# Side chains at the interface of a minibinder and a DUF600 protein

The target was a DUF600 domain-containing protein.

Target sequence: MNHFDNEFQKYLAELVETGFEFVNNNSEEVDAVYVIGLIETGYFYKVFYEINGYLVKSHKVNEVSDMQYAISPEIAFAMLNKGNQILGSIEELFKNDGREVPVMFKLVYHPKTDKFNSDFSYDKTFTHDKIKTAQDVYEEWFSQVEKLKS

Starting binder sequence: PGIEDLTPEQLEQALQLQLGFSQFGDSPEERKAFLPVYRKEFSKEIEKIEDPDVREVARQLLDQYIAADGDPSEIRRAFKEAHAR

The predicted pose of the binder on its target:
Amino acid sequence: MNHFDNEFQKYLAELVETGFEFVNNNSEEVDAVYVIGLIETGYFYKVFYEINGYLVKSHKVNEVSDMQYAISPEIAFAMLNKGNQILGSIEELFKNDGREVPVMFKLVYHPKTDKFNSDFSYDKTFTHDKIKTAQDVYEEWFSQVEKLKS
Amino acid sequence: PGIEDLTPEQLEQALQLQLGFSQFGDSPEERKAFLPVYRKEFSKEIEKIEDPDVREVARQLLDQYIAADGDPSEIRRAFKEAHAR
Repeated sequence: MNHFDNEFQKYLAELVETGFEFVNNNSEEVDAVYVIGLIETGYFYKVFYEINGYLVKSHKVNEVSDMQYAISPEIAFAMLNKGNQILGSIEELFKNDGREVPVMFKLVYHPKTDKFNSDFSYDKTFTHDKIKTAQDVYEEWFSQVEKLKS
Repeated sequence: PGIEDLTPEQLEQALQLQLGFSQFGDSPEERKAFLPVYRKEFSKEIEKIEDPDVREVARQLLDQYIAADGDPSEIRRAFKEAHAR
């Protein structure tokens, strides 16, 4: 087993775990955890969820949940910061192994089936554009998934 | 000094700090709710910056964000303009 592959898979799992922990690892109602990571001039980490069949952003999970998750600005900030730190570790891993660093990481985890999907790309997503931001990239993906499920 | 006075290396430092924390919240209400936490956490990171010019620019950007009630538009524009140089 390749050391690079083991470390990379570990970091991908940590990115998903960070987002899943925000909803208490609740496999009973959480159908999917969607993670986007950008390594593009800096780090950007955000998540959204499918809960009880509804696609929702992290600040609105309690609108569709049978639970009341402890969502506060402090907890949300800690999640985003931890995700950014993991992206930093991924960048270092790729650079130390002499590899081109992917710009975008899209991860989807399905707790009920333990299925995991990952997609990486190397094309710039926003820095080439005068107006577009990392947040817009996240919003685009949320909208794309929302359309596929409608 | 302002953001336009930073070298490319200094600008990269400022961008990583700002990009890492500047994209909180999806709505004006959520961004505004993050202001106390953002001020607290970002101020701690600013104190760790060794380069005094980067540190001062980071303080200015934090003050701008707070003064704008968490509206990232000015910070976003400033980074886009500086990065294009």

All structures and effects on binding described here were inferred by computation, not observed in experiments.

## The binder's first two helices

L19F+E45R was superior to the start by the score and became the current lead. The start had no reliably modelled binding position. Now binder Phe19, in helix 1, lay against target Phe126, while binder Arg45, in helix 2, hydrogen-bonded to target Asn81. Either substitution could have helped settle the complex.

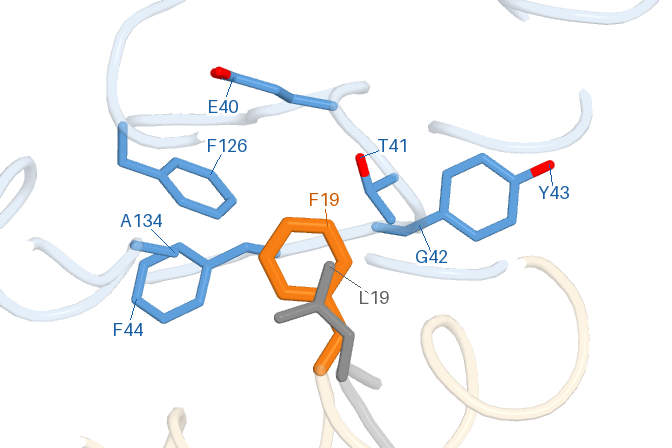
L19F beside target Phe44 and Phe126, with the old side chain gray, the new one orange and target residues blue. These views use one predicted model apiece and draw its polar contacts as dashes; only those that persist from model to model count as bonds in the text.

Q16K+F19N scored about level with the current lead and was not kept. Binder Lys16 only grazed target Thr41 and Gly42, as glutamine had. Binder residue 19 exchanged its contact with target Phe126 for one with Gly42, suggesting that an aromatic ring was dispensable there.

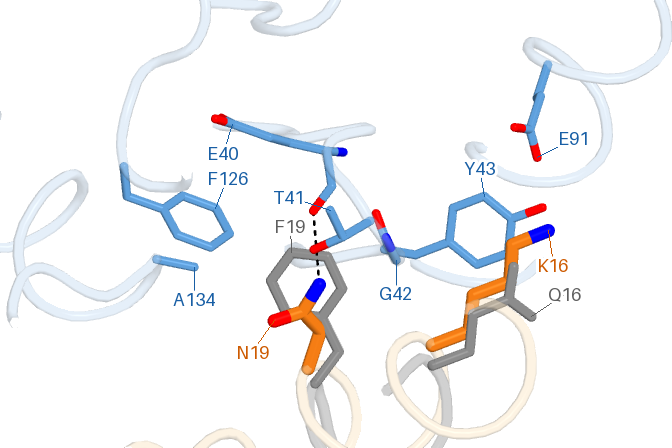
Q16K+F19N near target Thr41, Gly42 and Phe126.

## Helices 1 and 4 along the target's loops

Q16K+R76N was predicted to bind more tightly, and both substitutions were carried forward. Binder residue 16 now rested more fully on target Gly42, and binder Asn76, in helix 4, kept arginine's contact with target Thr133. Binder Phe21 also reached target Asn81. Removing a positive charge near the target's Lys130 and Lys132 may have helped, but R76N was not tested alone.

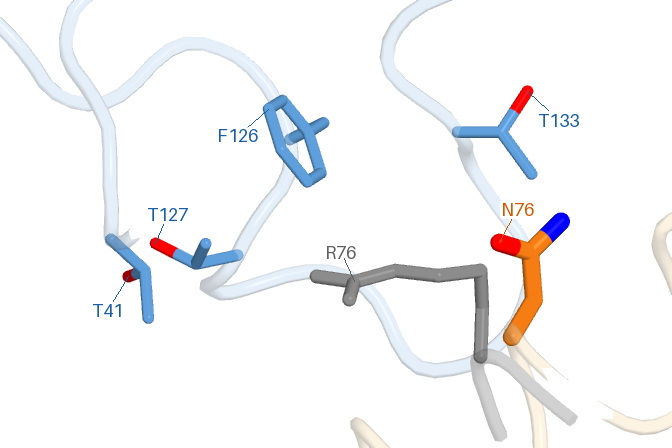
R76N near target Phe126, Thr127 and Thr133.

E12D+F21N was inferior by the score. Binder Phe21 had touched target Phe77, Leu80 and Asn81, whereas the smaller, polar asparagine met only target Phe44. Shortening binder residue 12 removed a marginal contact with target Thr41, and binder Phe19 left target Phe126. Lost hydrophobic packing was a plausible cause.

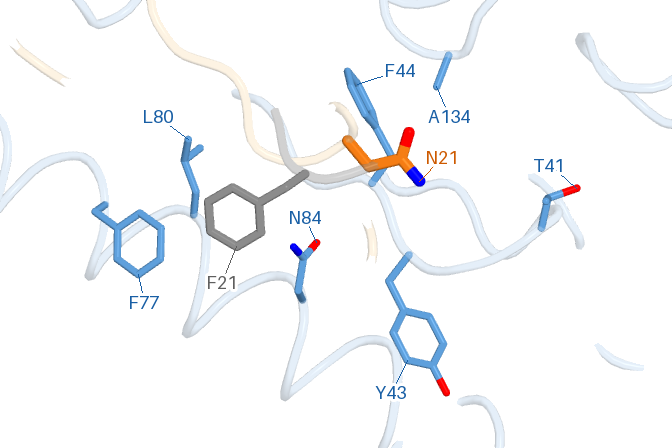
F21N with target Phe44, Phe77 and Leu80.

## Helix 4 and the loop after helix 1

With H83T, predicted binding was weaker. Binder His83, in helix 4, had leaned on target Thr41, but the shorter threonine found no lasting partner. Other contacts disappeared too, including binder Phe79 against target Thr41 and a salt bridge from binder Glu30 to target Lys60.

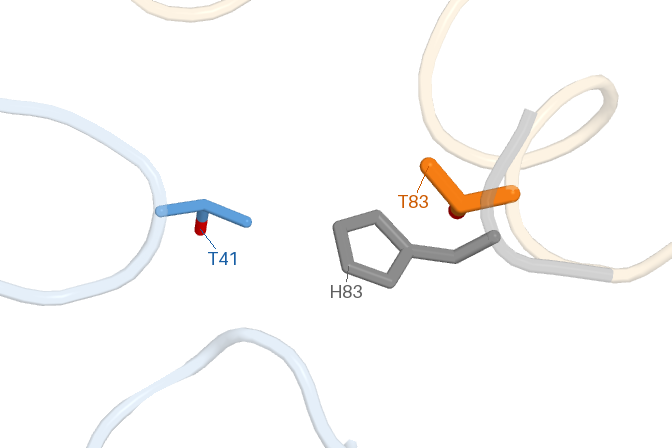
H83T beside target Thr41.

D26H was far inferior by the score. Asp26, in the binder's loop, had formed a salt bridge with target Lys57 and touched His59; with histidine, the binder could no longer be placed reliably. The carboxylate seemed to suit this basic patch despite the like charge of nearby target Glu139.

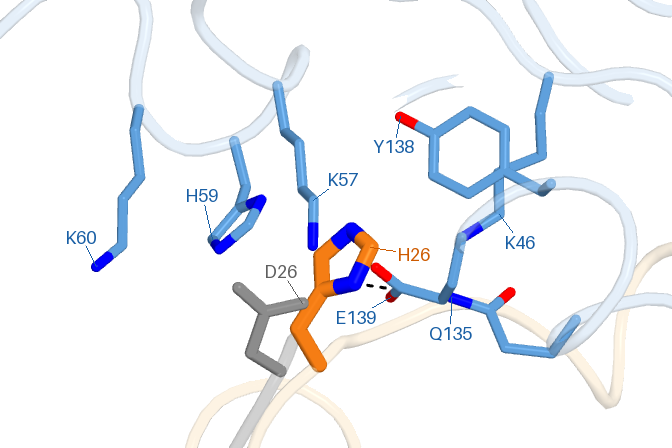
D26H among target Lys46, Lys57, His59 and Glu139.

H83F was predicted to bind more weakly than the current lead. Phenylalanine also failed to retain histidine's contact with target Thr41, so a ring alone appeared insufficient. Binder Leu15 picked up that threonine, but binder Phe21 withdrew from target Phe77, Leu80 and Asn81.

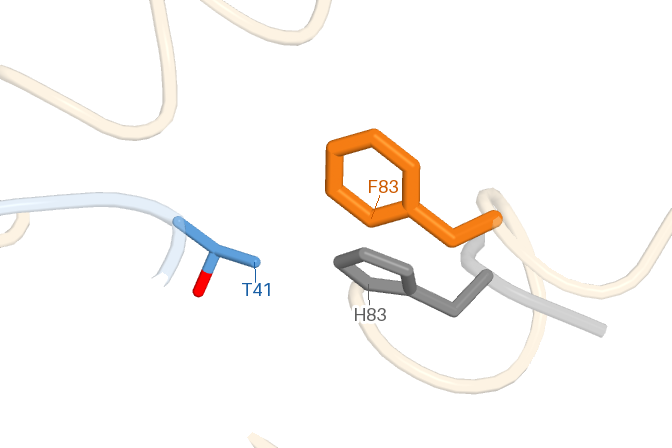
H83F beside target Thr41.

## Helix 2 and the surface around target Phe77

F34W+F79L came out inferior by the score. In the binder's helix 2, Trp34 covered target Pro73 and Ala76 as phenylalanine had, gaining no partner for its extra bulk. In helix 4, Leu79 lost the contact with target Thr41, which binder Leu15 now touched. The cost could not be assigned to either substitution.

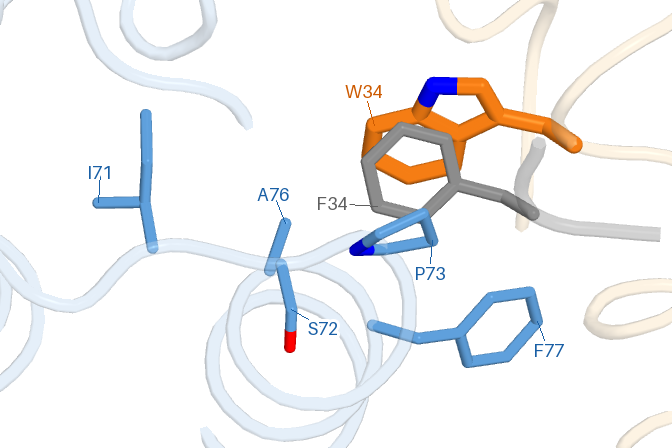
F34W against target Pro73, Ala76 and Phe77.

Y38V was predicted to bind far more tightly and became the current lead. Binder Tyr38 had scarcely reached target Phe77, whereas the compact, nonpolar valine sat against it. Binder Gln23 gained hydrogen bonds to the target's Tyr43 backbone and Asn84, and binder Phe19 met target Phe44, although binder Phe21 lost its packing. The smaller side chain probably let the binder reseat itself.

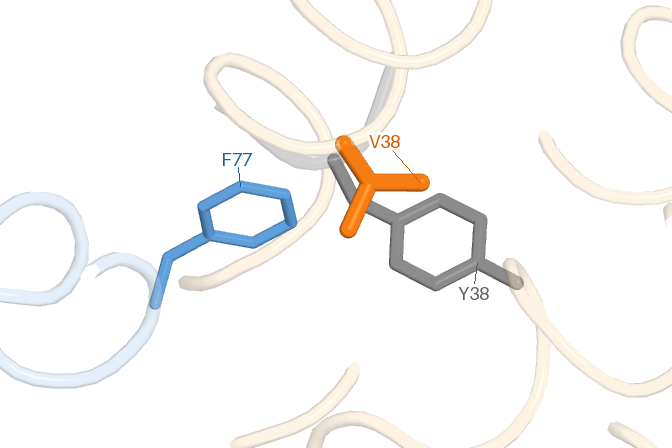
Y38V beside target Phe77.

## The target's Thr41 loop and His59

L15D+E30Q was superior by the score and took over as the current lead. Binder Leu15 had lacked a stable contact, while Asp15 lay against target Thr41. Binder Gln30 preserved glutamate's hydrogen bond and packing with target His59, so that contact needed no charge. Binder Lys16 shifted from target Thr41 to Gly42 and Tyr43, and binder Phe19 gained target Thr41. A better fit along this loop may have outweighed contacts lost at target Glu74 and Thr133.

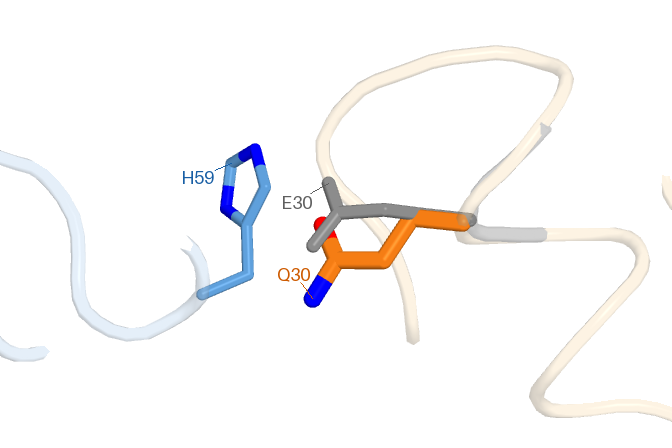
E30Q beside target His59.

F19I left the score essentially unchanged and was not retained. Binder Phe19 had spanned target Thr41 through Phe44, plus Phe126 and Ala134; isoleucine kept only Thr41 and Phe126. Renewed contacts from binder Lys16 to target Thr41 and from binder Asn76 to target Thr133 may have compensated.

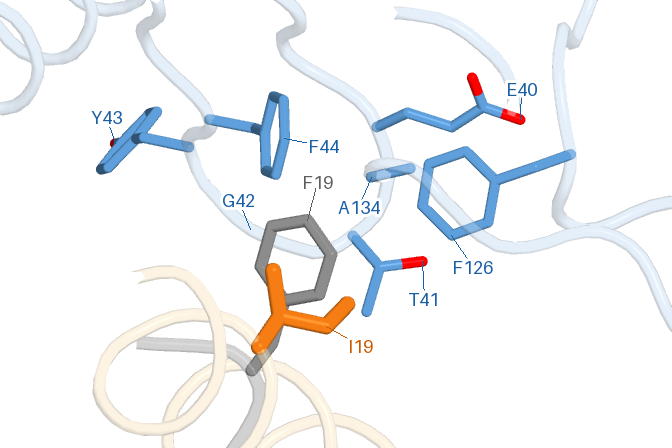
F19I near target Thr41, Phe44 and Phe126.

F19D+A33S was predicted to bind far more weakly. Binder Asp19 replaced broad packing with hydrogen bonds to the target's Thr41 and Gly42 backbone, while binder residue 33 merely brushed target Pro73 before and after. Those bonds probably could not repay the cost of stripping water from a carboxylate beside nonpolar side chains.

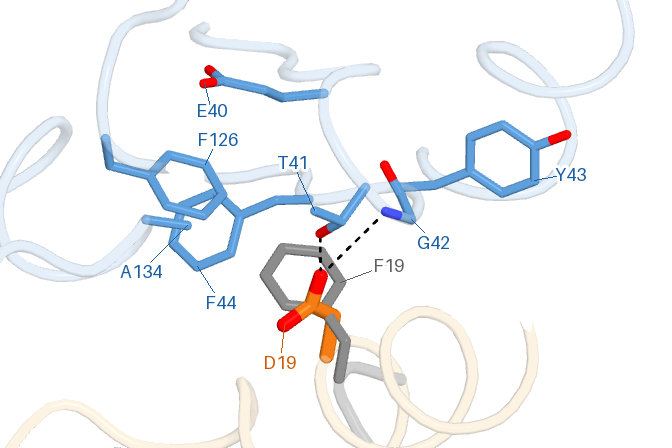
F19D near target Thr41, Gly42 and Phe126.

## The hydrogen bonds of binder residues 23, 26 and 30

Q23Y+D26H was far inferior by the score. Binder Tyr23 touched target Phe44, Thr133 and Gln135 but gave up glutamine's hydrogen bonds to target Tyr43, Lys46 and Asn84. Binder His26 bonded to target Ser58, yet lacked aspartate's salt bridge to target Lys46 and hydrogen bonds to Gln135 and Tyr138. Given its earlier result, D26H alone might have explained the decline.

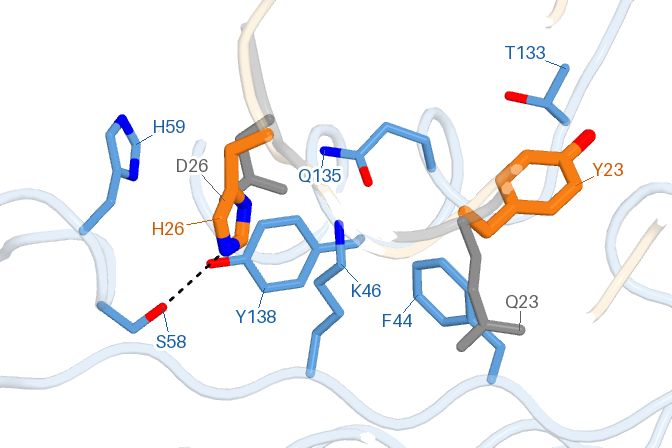
Q23Y+D26H among target Phe44, Lys46, Ser58 and Tyr138.

For Q23M+Q30L, predicted binding was also far weaker. Binder Met23 kept the backbone hydrogen bond to target Lys46 and lay against Phe44, Leu80 and Asn84, but lost the bonds to Tyr43 and Asn84. Binder Leu30 still touched target His59 without bonding to it. Nonpolar contact apparently could not replace the paired loss of amides.

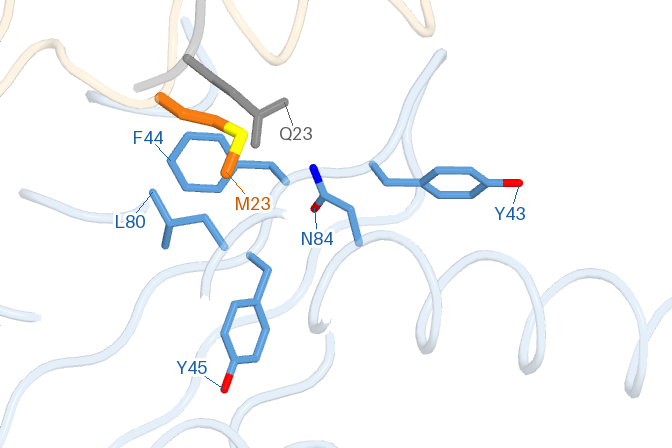
Q23M with target Tyr43, Phe44, Leu80 and Asn84.

Q30E+F34A was inferior to the current lead by the score. Binder Glu30 engaged target His59 as glutamine had. Binder Phe34, however, had covered target Pro73, Ala76 and Phe77, and alanine only skimmed Pro73. Lost hydrophobic coverage seemed the likelier cause, although the restored charge could have contributed.

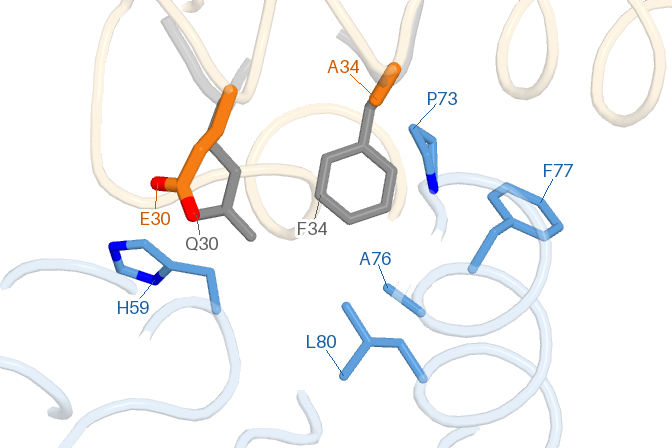
Q30E+F34A with target His59, Pro73, Ala76 and Phe77.

## Helix 1 and its adjoining loop

D15E+F19D was predicted to bind much more weakly. Either acid at binder position 15 touched target Thr41, while binder Asp19 traded the ring's packing for a hydrogen bond to that threonine. Both designs containing F19D thus fared badly, pointing to poor tolerance of negative charge there.

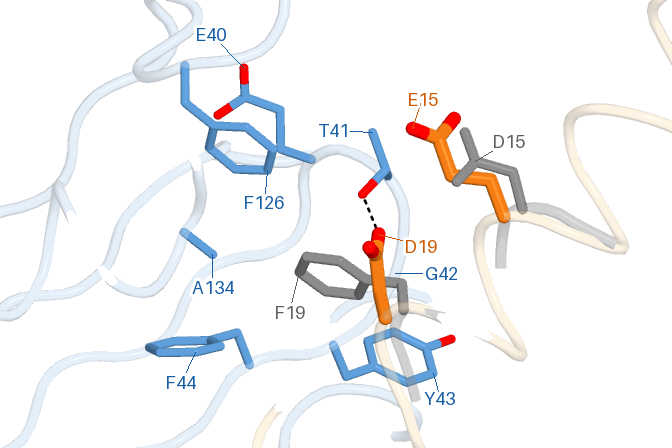
D15E+F19D near target Thr41, Tyr43 and Phe126.

By the score, K16L+F24E was far inferior. Binder Leu16 retained lysine's contacts with target Gly42 and Tyr43. In the binder's loop, Phe24 had rested on target Phe77 and Leu80, but glutamate kept only Phe77, and binder Gln23, Asp26 and Gln30 each lost hydrogen bonding. A charge on this hydrophobic patch may have unsettled the neighboring polar network.

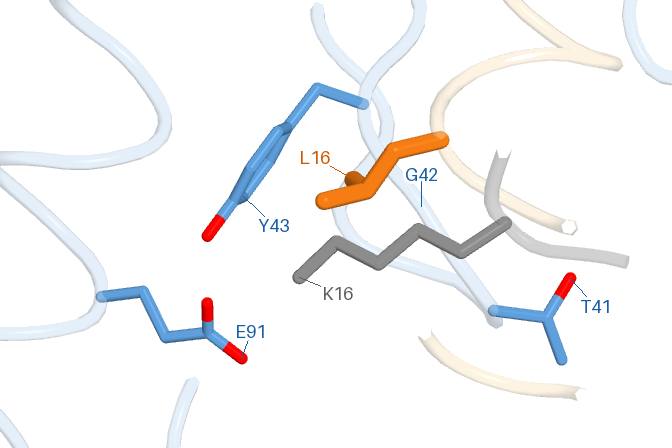
K16L near target Gly42, Tyr43 and Glu91.

F19L was predicted to bind more tightly and became the current lead. Binder Leu19 kept only target Thr41 and Gly42 from the ring's broad footprint, while binder Lys16 regained target Thr41 and binder Asn76 regained target Thr133. Isoleucine had produced the same gains, so the contacts did not explain leucine's advantage. This return to the starting residue suggested, without proving, that E45R had driven the first improvement.

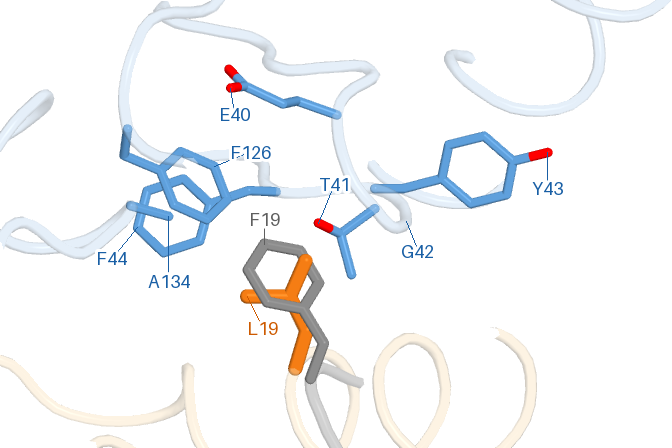
F19L near target Thr41, Gly42 and Phe126.

## The whole interface

The best design carried L15D+Q16K+E30Q+Y38V+E45R+R76N. It was far superior to the start by the score, and its interface was modelled with confidence.

Final binder sequence: PGIEDLTPEQLEQADKLQLGFSQFGDSPEQRKAFLPVVRKEFSKRIEKIEDPDVREVARQLLDQYIAADGDPSEINRAFKEAHAR

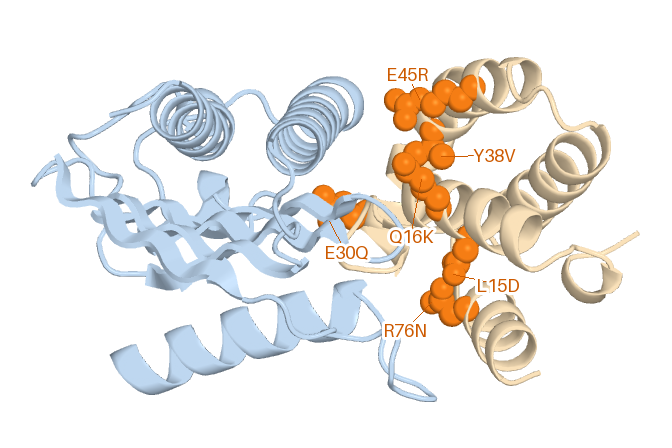
The final complex, with the target pale blue, the binder pale orange and side chains differing from the start as orange spheres.

The predictions favored hydrophobic packing around target Phe77, supplied by binder Phe24, Phe34, Val37, Phe42 and especially a compact Val38. Beside it they favored a polar network: binder Asp26 paired with target Lys46, binder Gln23 bonded to target Tyr43 and Asn84, binder Gln30 to target His59, and binder Arg45 to target Asn81. Binder Asp15, Lys16 and Leu19 lined the target's Thr41 loop, while binder Asn76 and Lys80 held the target loop from Phe126 to Thr133.

Binder position 19 accepted several uncharged side chains, with leucine preferred. The predictions disfavored histidine at 26, bulky tyrosine at 38, and threonine or phenylalanine in place of His83. Less certainly, because the substitutions came in pairs, they argued against acids at 19 or 24, removing the amide at 23, and trimming Phe34 to alanine.